The starting design was a nanobody of 119 residues, directed against a BrnT family toxin from a Candidatus Aminicenantes bacterium. The effects on binding described here, like the structures, were predicted by a model and are not experimental results.

Target: MKKVRFEWNKRKDLANFRNHGVAFDEAKTVFYDENAIEFYDEDHSLKEVRFLMIGLSSKLRILLVSYTVMEGKDEDIIRIISCRKATKNEQKIYFERLI

Starting design: QVQLVESGGGLVQAGGSLRLSCGASGTDFPFNAMGWYRQASGKQRELVASITRLGRAKYADSVKGRFTISRDNAKNTVYLQMNSLKPEDTAVYYCKATLLTSRGEYDYWGQGTQVTVSS

Predicted complex (target, then binder):
């Protein structure tokens, strides 16, 4: 299994916490949820490929995380762009795809 | 037009190994999941292994510890290393790729490759 490393812009992290109540340190924990669902973010993949992940965080809440991936030979670098609590409909998608 | 092409199937003695490959052509889509299903004669198609873009793999209990799935995202290619093969692994193996987007879920299947394990 490839190793992953996380990175993000510190100012965006602070703004995201102020605006959405979610720190990027929490958002990264979603990537260790074995039931997390990755989506290709077709609407925001203009200059670079963007993804969305719906998953359970270490604080036991379902988040939506926006990110990009720089794929490497031995590791991937995940750059977190934003995150928030999942909406009711997004949570429904997460729970309907369990198992 | 998306096409999945399997290769690496064949006839092998029990205890032997095979490596299956499946490449996607006609697209640069970042498939969310790629994997392998198999169908033995007279049986339903079953999941063998799947792997996400970030490398999270799942295996059927019957192949766990013997088979290893991997993928090369740059080549849109998925691999299945099959070790310690048994006669019950005999089946047609199908490649599957899934693109999951905010607009929909799209499944793509290959034509299949025969794997035959003799005793």
């Amino acid at each position: 299994m490839k190793k992953v490393r996380f990175e993000w812009n510190k100012r965006k992290d602070l703004a995201n916490f102020r605006n959405h109540g979610v720190a990027f340190d929490e958002a990264k924990t979603v990537f260790y949820d074995e039931n997390a669902i990755e989506f290709y973010d077709e609407d925001h993949s203009l200059k670079e490929v963007r993804f969305l992940m719906i998953g359970l965080s270490s604080k036991l809440r379902i988040l939506l995380v926006s990110y990009t991936v720089m794929e490497g030979k031995d590791e991937d670098i995940i750059r977190i762009i934003s995150c928030r609590k999942a909406t009711k409909n997004e949570q429904k998608i997460y729970f309907e795809r369990l198992i | 037009q998306v096409q999945l092409v399997e290769s690496g199937g064949g006839l092998v003695q029990a205890g032997g190994s095979l490596r299956l490959s499946c490449g996607a052509s006609g697209t640069d889509f970042p498939f969310n999941a790629m994997g392998w299903y198999r169908q033995a004669s007279g049986k339903q198609r079953e999941l063998v292994a799947s792997i996400t873009r970030l490398g999270r793999a799942k295996y059927a209990d019957s192949v766990k510890g013997r088979f290893t799935i991997s993928r090369d995202n740059a080549k849109n290619t998925v691999y299945l290393q099959m070790n310690s093969l048994k006669p019950e692994d005999t089946a047609v193996y199908y490649c599957k790729a899934t693109l999951l987007t905010s607009r929909g879920e799209y499944d793509y299947w290959g034509q299949g490759t025969q794997v035959t394990v003799s005793s």

Residues are numbered sequentially along each chain, not by an antibody scheme. The nanobody's three binding loops, CDR1, CDR2 and CDR3, gathered around a target strand running from Ile37 to Tyr40. CDR1 lay against target Tyr40 and Phe51, while CDR2 reached Phe31, Glu38 and Glu71. CDR3 formed a backbone hydrogen bond with target Tyr40 and salt bridges with Glu42, Asp43 and Arg97.

The first variant changed leucine 54 to asparagine and arginine 56 to isoleucine, both in CDR2, and predicted binding was greatly reduced. Leu54 had packed against target Phe31 and Ile78, and Arg56 had hydrogen-bonded to the backbone of Phe31. The model could not place the variant with confidence. Asparagine is polar and isoleucine has no side-chain hydrogen bond donor, so either may have suited its site poorly.

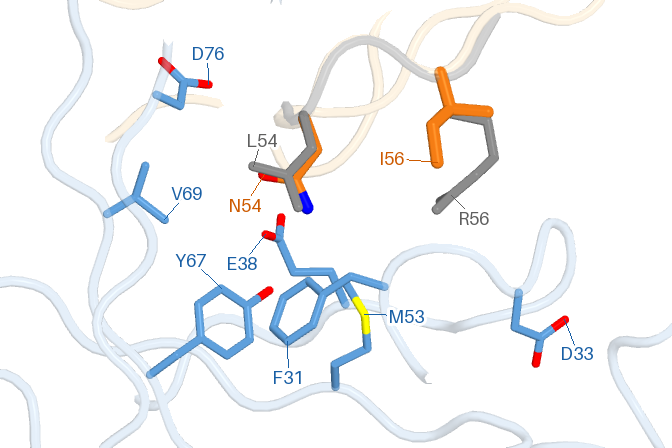
Leucine 54 to asparagine and arginine 56 to isoleucine, overlaid on the earlier pose near target Phe31 and Glu38, with old side chains gray, new ones orange and target residues blue. Dashes in these pictures mark polar contacts in a single prediction; some don't hold up in repeat predictions, and the text doesn't count them.

In CDR1, changing phenylalanine 29 to leucine and proline 30 to arginine lowered predicted affinity. Phe29 had made no consistent contact, whereas Pro30 had rested on target Tyr40 and Phe51. No reliable pose emerged. A long, charged side chain may fit those aromatic rings less well than compact proline, although Phe29 could also have supported the loop.

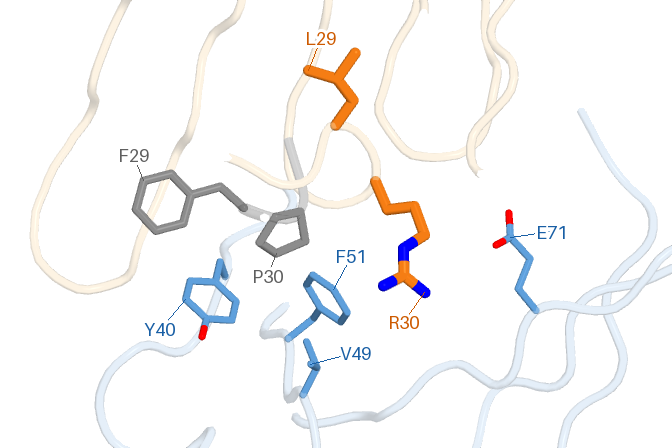
Proline 30 to arginine and phenylalanine 29 to leucine, with target Tyr40, Val49 and Phe51.

Proline 30 to arginine, paired instead with asparagine 32 to aspartate, was predicted to impair binding. The pose was again uncertain. Asn32 had hydrogen-bonded to the backbone of target Glu38, and aspartate would bring a negative charge toward that acidic residue. Its effect could not be separated from the loss of proline.

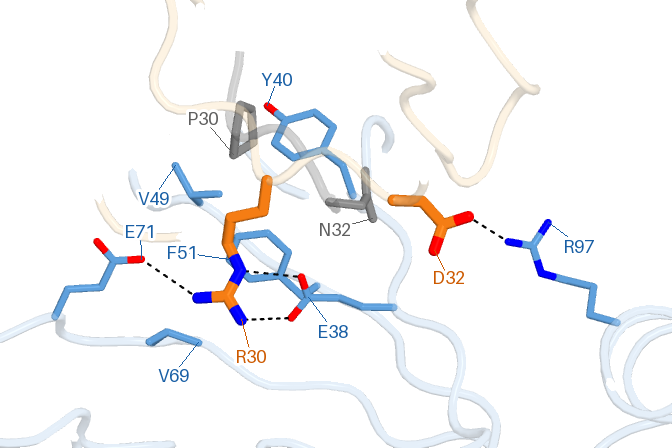
Proline 30 to arginine and asparagine 32 to aspartate, with target Glu38, Tyr40 and Phe51.

With glutamate 105 to leucine in CDR3, the nanobody was much less likely to bind, by the model. Glu105 had formed a salt bridge with target Arg97, which leucine cannot do, and no dependable pose was found. This single replacement suggested that the charge pair helped secure the loop.

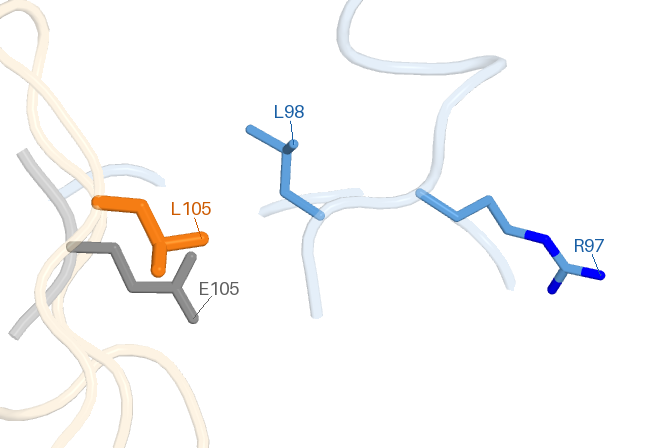
Glutamate 105 to leucine, with target Arg97 and Leu98.

Predicted binding was reduced when arginine 53 to glutamine in CDR2 was combined with arginine 103 to glycine in CDR3. Arg53 had packed on target Glu38 and Phe51 and paired with Glu71, while Arg103 had paired with Glu42 and Asp43. Removing both positive charges from an acidic surface may explain why the model no longer settled on a pose.

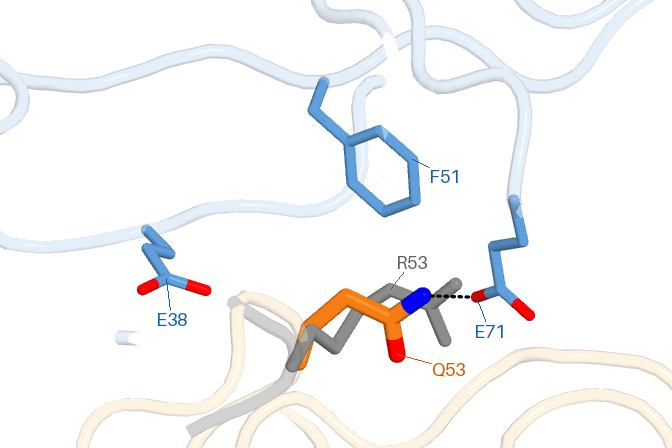
Arginine 53 to glutamine, with target Glu38, Phe51 and Glu71.

Changing asparagine 32 to isoleucine and arginine 53 to tryptophan improved predicted binding. Ile32 exchanged the hydrogen bond to the target backbone for packing against Glu38, Phe39 and Phe51. Trp53 gave up the salt bridge but lay against target Phe51, Val69 and Glu71. Nearby, binder Thr52 gained a hydrogen bond to target Glu38 and binder Pro30 reached Val49, while binder Arg56 lost contact with Glu34. Covering the nonpolar patch around Phe51 probably outweighed the lost polar bonds, though neither replacement could be credited alone. Both were carried forward in what became the best design so far.

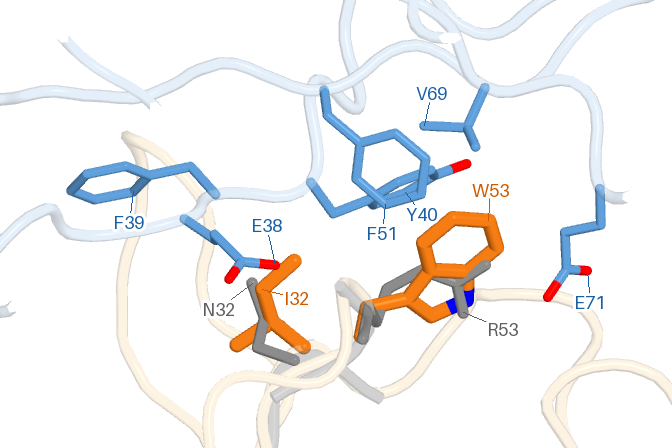
Arginine 53 to tryptophan and asparagine 32 to isoleucine, with target Glu38, Phe39, Phe51, Val69 and Glu71.

On this background, leucine 100 to arginine in CDR3 sharply lowered predicted affinity. Like the leucine, Arg100 packed on target Phe39 and kept the backbone bond with Tyr40. It even added contacts with target Ile37 and the Glu38 backbone, but its positive charge lay close to target Arg97. Binder Leu54 and Arg56 also lost their hold on target Glu38. Repulsion and the disturbance of CDR2 apparently cost more than the new contacts returned.

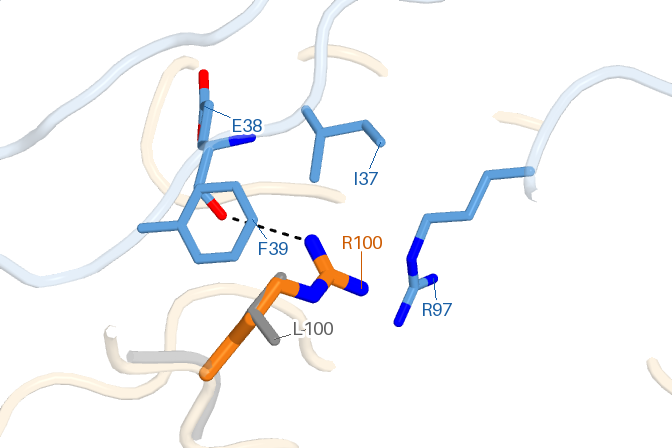
Leucine 100 to arginine, with target Ile37, Glu38, Phe39 and Arg97.

Proline 30 to serine, together with threonine 52 to alanine in CDR2, was predicted to impair binding severely. Pro30 had fitted against target Tyr40, Val49 and Phe51, and Thr52 had hydrogen-bonded to Glu38. Serine offers less nonpolar surface and rigidity, and alanine lacks the hydroxyl. Either loss might account for the absence of a well-defined pose.

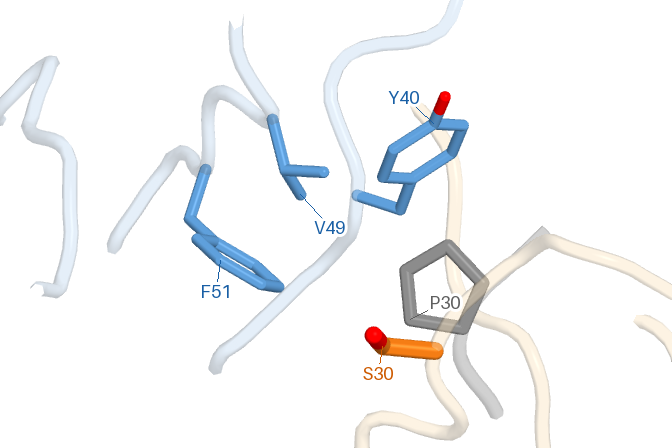
Proline 30 to serine, with target Tyr40, Val49 and Phe51.

Serine 102 to leucine in CDR3 made the nanobody much more likely to bind, by the model. The serine had only grazed target Phe39, whereas leucine packed against both Phe39 and Leu52. Binder Ile32 also gained contact with target Tyr40, and binder Arg56 a hydrogen bond to the backbone of Ala36. The larger side chain appeared to fill a hydrophobic site that serine had left open. This variant became the best design so far and the basis for further replacements.

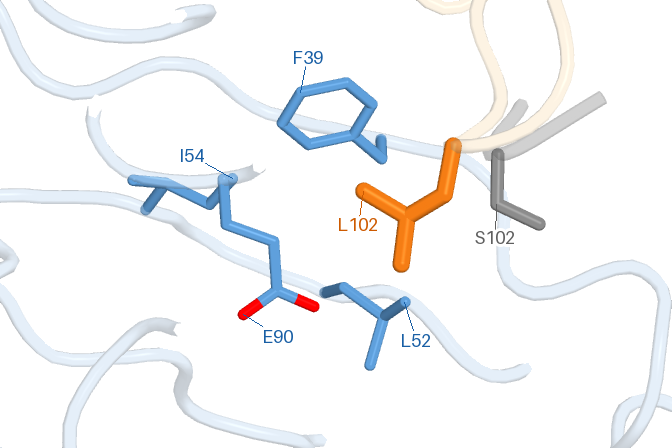
Serine 102 to leucine, with target Phe39, Leu52, Ile54 and Glu90.

A variant carrying arginine 56 to proline and threonine 101 to asparagine had far lower predicted affinity. Arg56 had bonded to the target backbone at Phe31 and Ala36, paired with Glu38 and packed on Met53. Thr101, in CDR3, had sat against target Tyr40 and Glu42. Proline could supply none of the arginine's polar bonds, but with two changes and no trustworthy pose, the cause remained open.

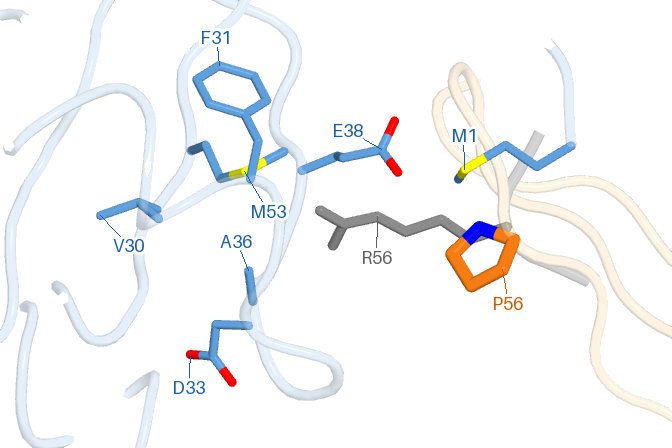
Arginine 56 to proline, overlaid on the earlier pose, with target Phe31, Ala36, Glu38 and Met53.

Leucine 102 to proline reduced predicted binding. Proline still touched target Leu52 but no longer packed on Phe39. As with serine, the side chain seemed too short to span both residues, and its ring may also have constrained the loop.

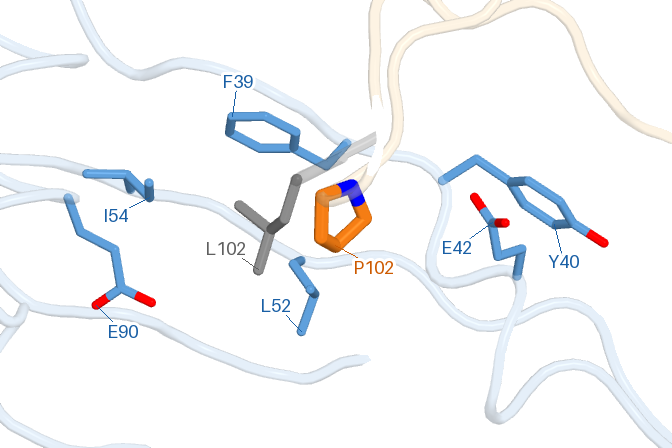
Leucine 102 to proline, with target Phe39, Leu52 and Ile54.

Arginine 103 to lysine left predicted binding essentially unchanged. Lysine kept the salt bridge with target Asp43 but lost the one with Glu42, suggesting that one charge pair sufficed here. The best design so far retained its arginine.

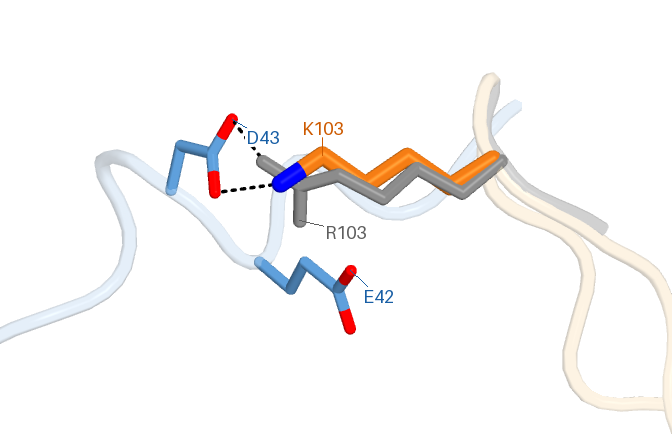
Arginine 103 to lysine, with target Glu42 and Asp43.

When threonine 101 to leucine accompanied leucine 102 to valine, predicted binding was markedly reduced. The pose was too uncertain to interpret. Valine may have fallen short of target Phe39 and Leu52, or leucine may have crowded the space beside target Tyr40 and Glu42.

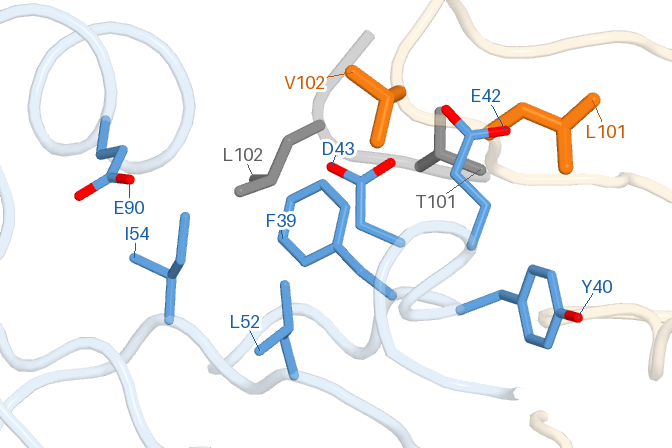
Leucine 102 to valine and threonine 101 to leucine, overlaid on the earlier pose, with target Phe39, Tyr40, Glu42 and Leu52.

Threonine 101 to methionine, on its own, was predicted to impair binding greatly. The model offered no firm pose, so contacts could not explain the result. Together with the asparagine and leucine variants, it suggested that the position beside target Tyr40 and Glu42 needed threonine's small, branched shape or its hydroxyl.

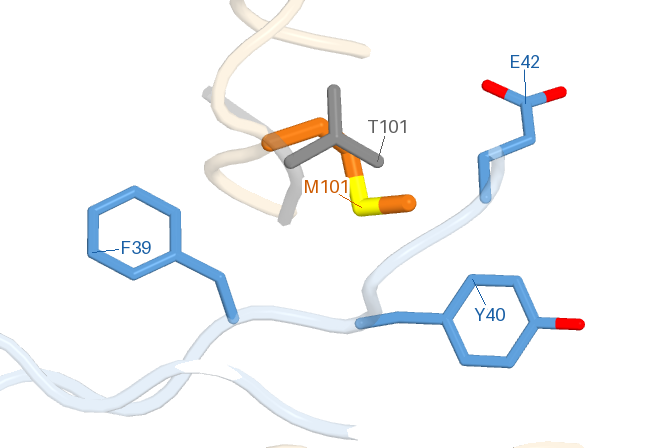
Threonine 101 to methionine, with target Phe39, Tyr40 and Glu42.

Predicted affinity was much lower after isoleucine 32 to glutamate. Ile32 had packed against target Glu38, Phe39, Tyr40 and Phe51, but glutamate touched only Glu38, itself acidic. A new backbone hydrogen bond from binder Trp53 to Glu38 did not compensate. As the earlier aspartate variant had hinted, this largely aromatic site seemed unsuited to a negative charge.

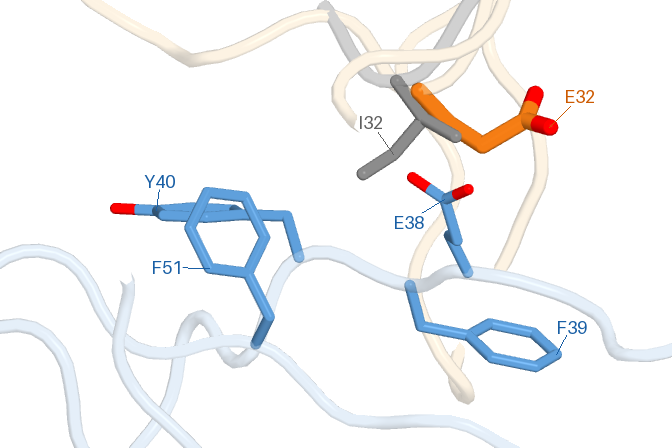
Isoleucine 32 to glutamate, with target Glu38, Phe39, Tyr40 and Phe51.

Leucine 54 to lysine, combined with leucine 99 to proline in CDR3, left the nanobody far less likely to bind, by the model. Leu54 had nestled among target Phe31, Glu38, Tyr67 and Val69, and Leu99 had packed on Tyr40. No convincing pose remained. Lysine would put a charge in mostly nonpolar surroundings, while proline might distort the backbone just before binder Leu100 bonds to the target strand.

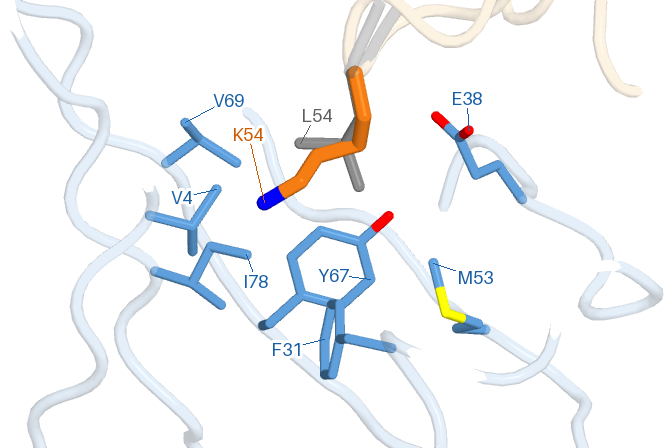
Leucine 54 to lysine, overlaid on the earlier pose, with target Phe31, Glu38, Tyr67 and Val69.

The best design overall carried three replacements: asparagine 32 to isoleucine, arginine 53 to tryptophan and serine 102 to leucine. Its predicted binding was greatly improved over the start, and its interface was modelled with confidence.

Final design: QVQLVESGGGLVQAGGSLRLSCGASGTDFPFIAMGWYRQASGKQRELVASITWLGRAKYADSVKGRFTISRDNAKNTVYLQMNSLKPEDTAVYYCKATLLTLRGEYDYWGQGTQVTVSS

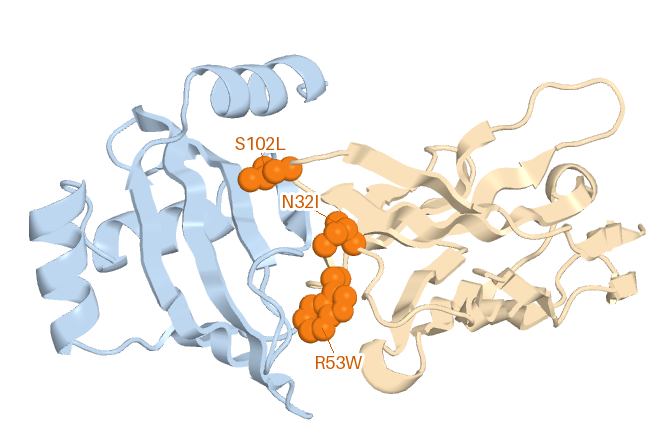
The whole final complex, with the target pale blue, the binder pale orange and the side chains that differ from the start as orange spheres.

For this target, the predictions favored hydrophobic coverage on both sides of the strand bearing Phe39 and Tyr40. Binder Ile32 and Trp53, alongside Pro30, covered the patch around target Phe51. Binder position 102 did best with leucine, which reached both target Phe39 and Leu52. Binder Leu100 held the strand through its backbone and side chain, and position 101 preferred threonine. Around this core, the predictions favored an acidic binder residue at 105 facing target Arg97 and a basic one at 103 facing Asp43. Binder Thr52, Leu54 and Arg56, gathered around target Glu38, also seemed worth keeping, although none was changed alone. The choices to avoid were a negative charge at binder position 32, a positive charge at 100, a bulkier side chain at 101, a short one at 102 and the loss of the charge at 105.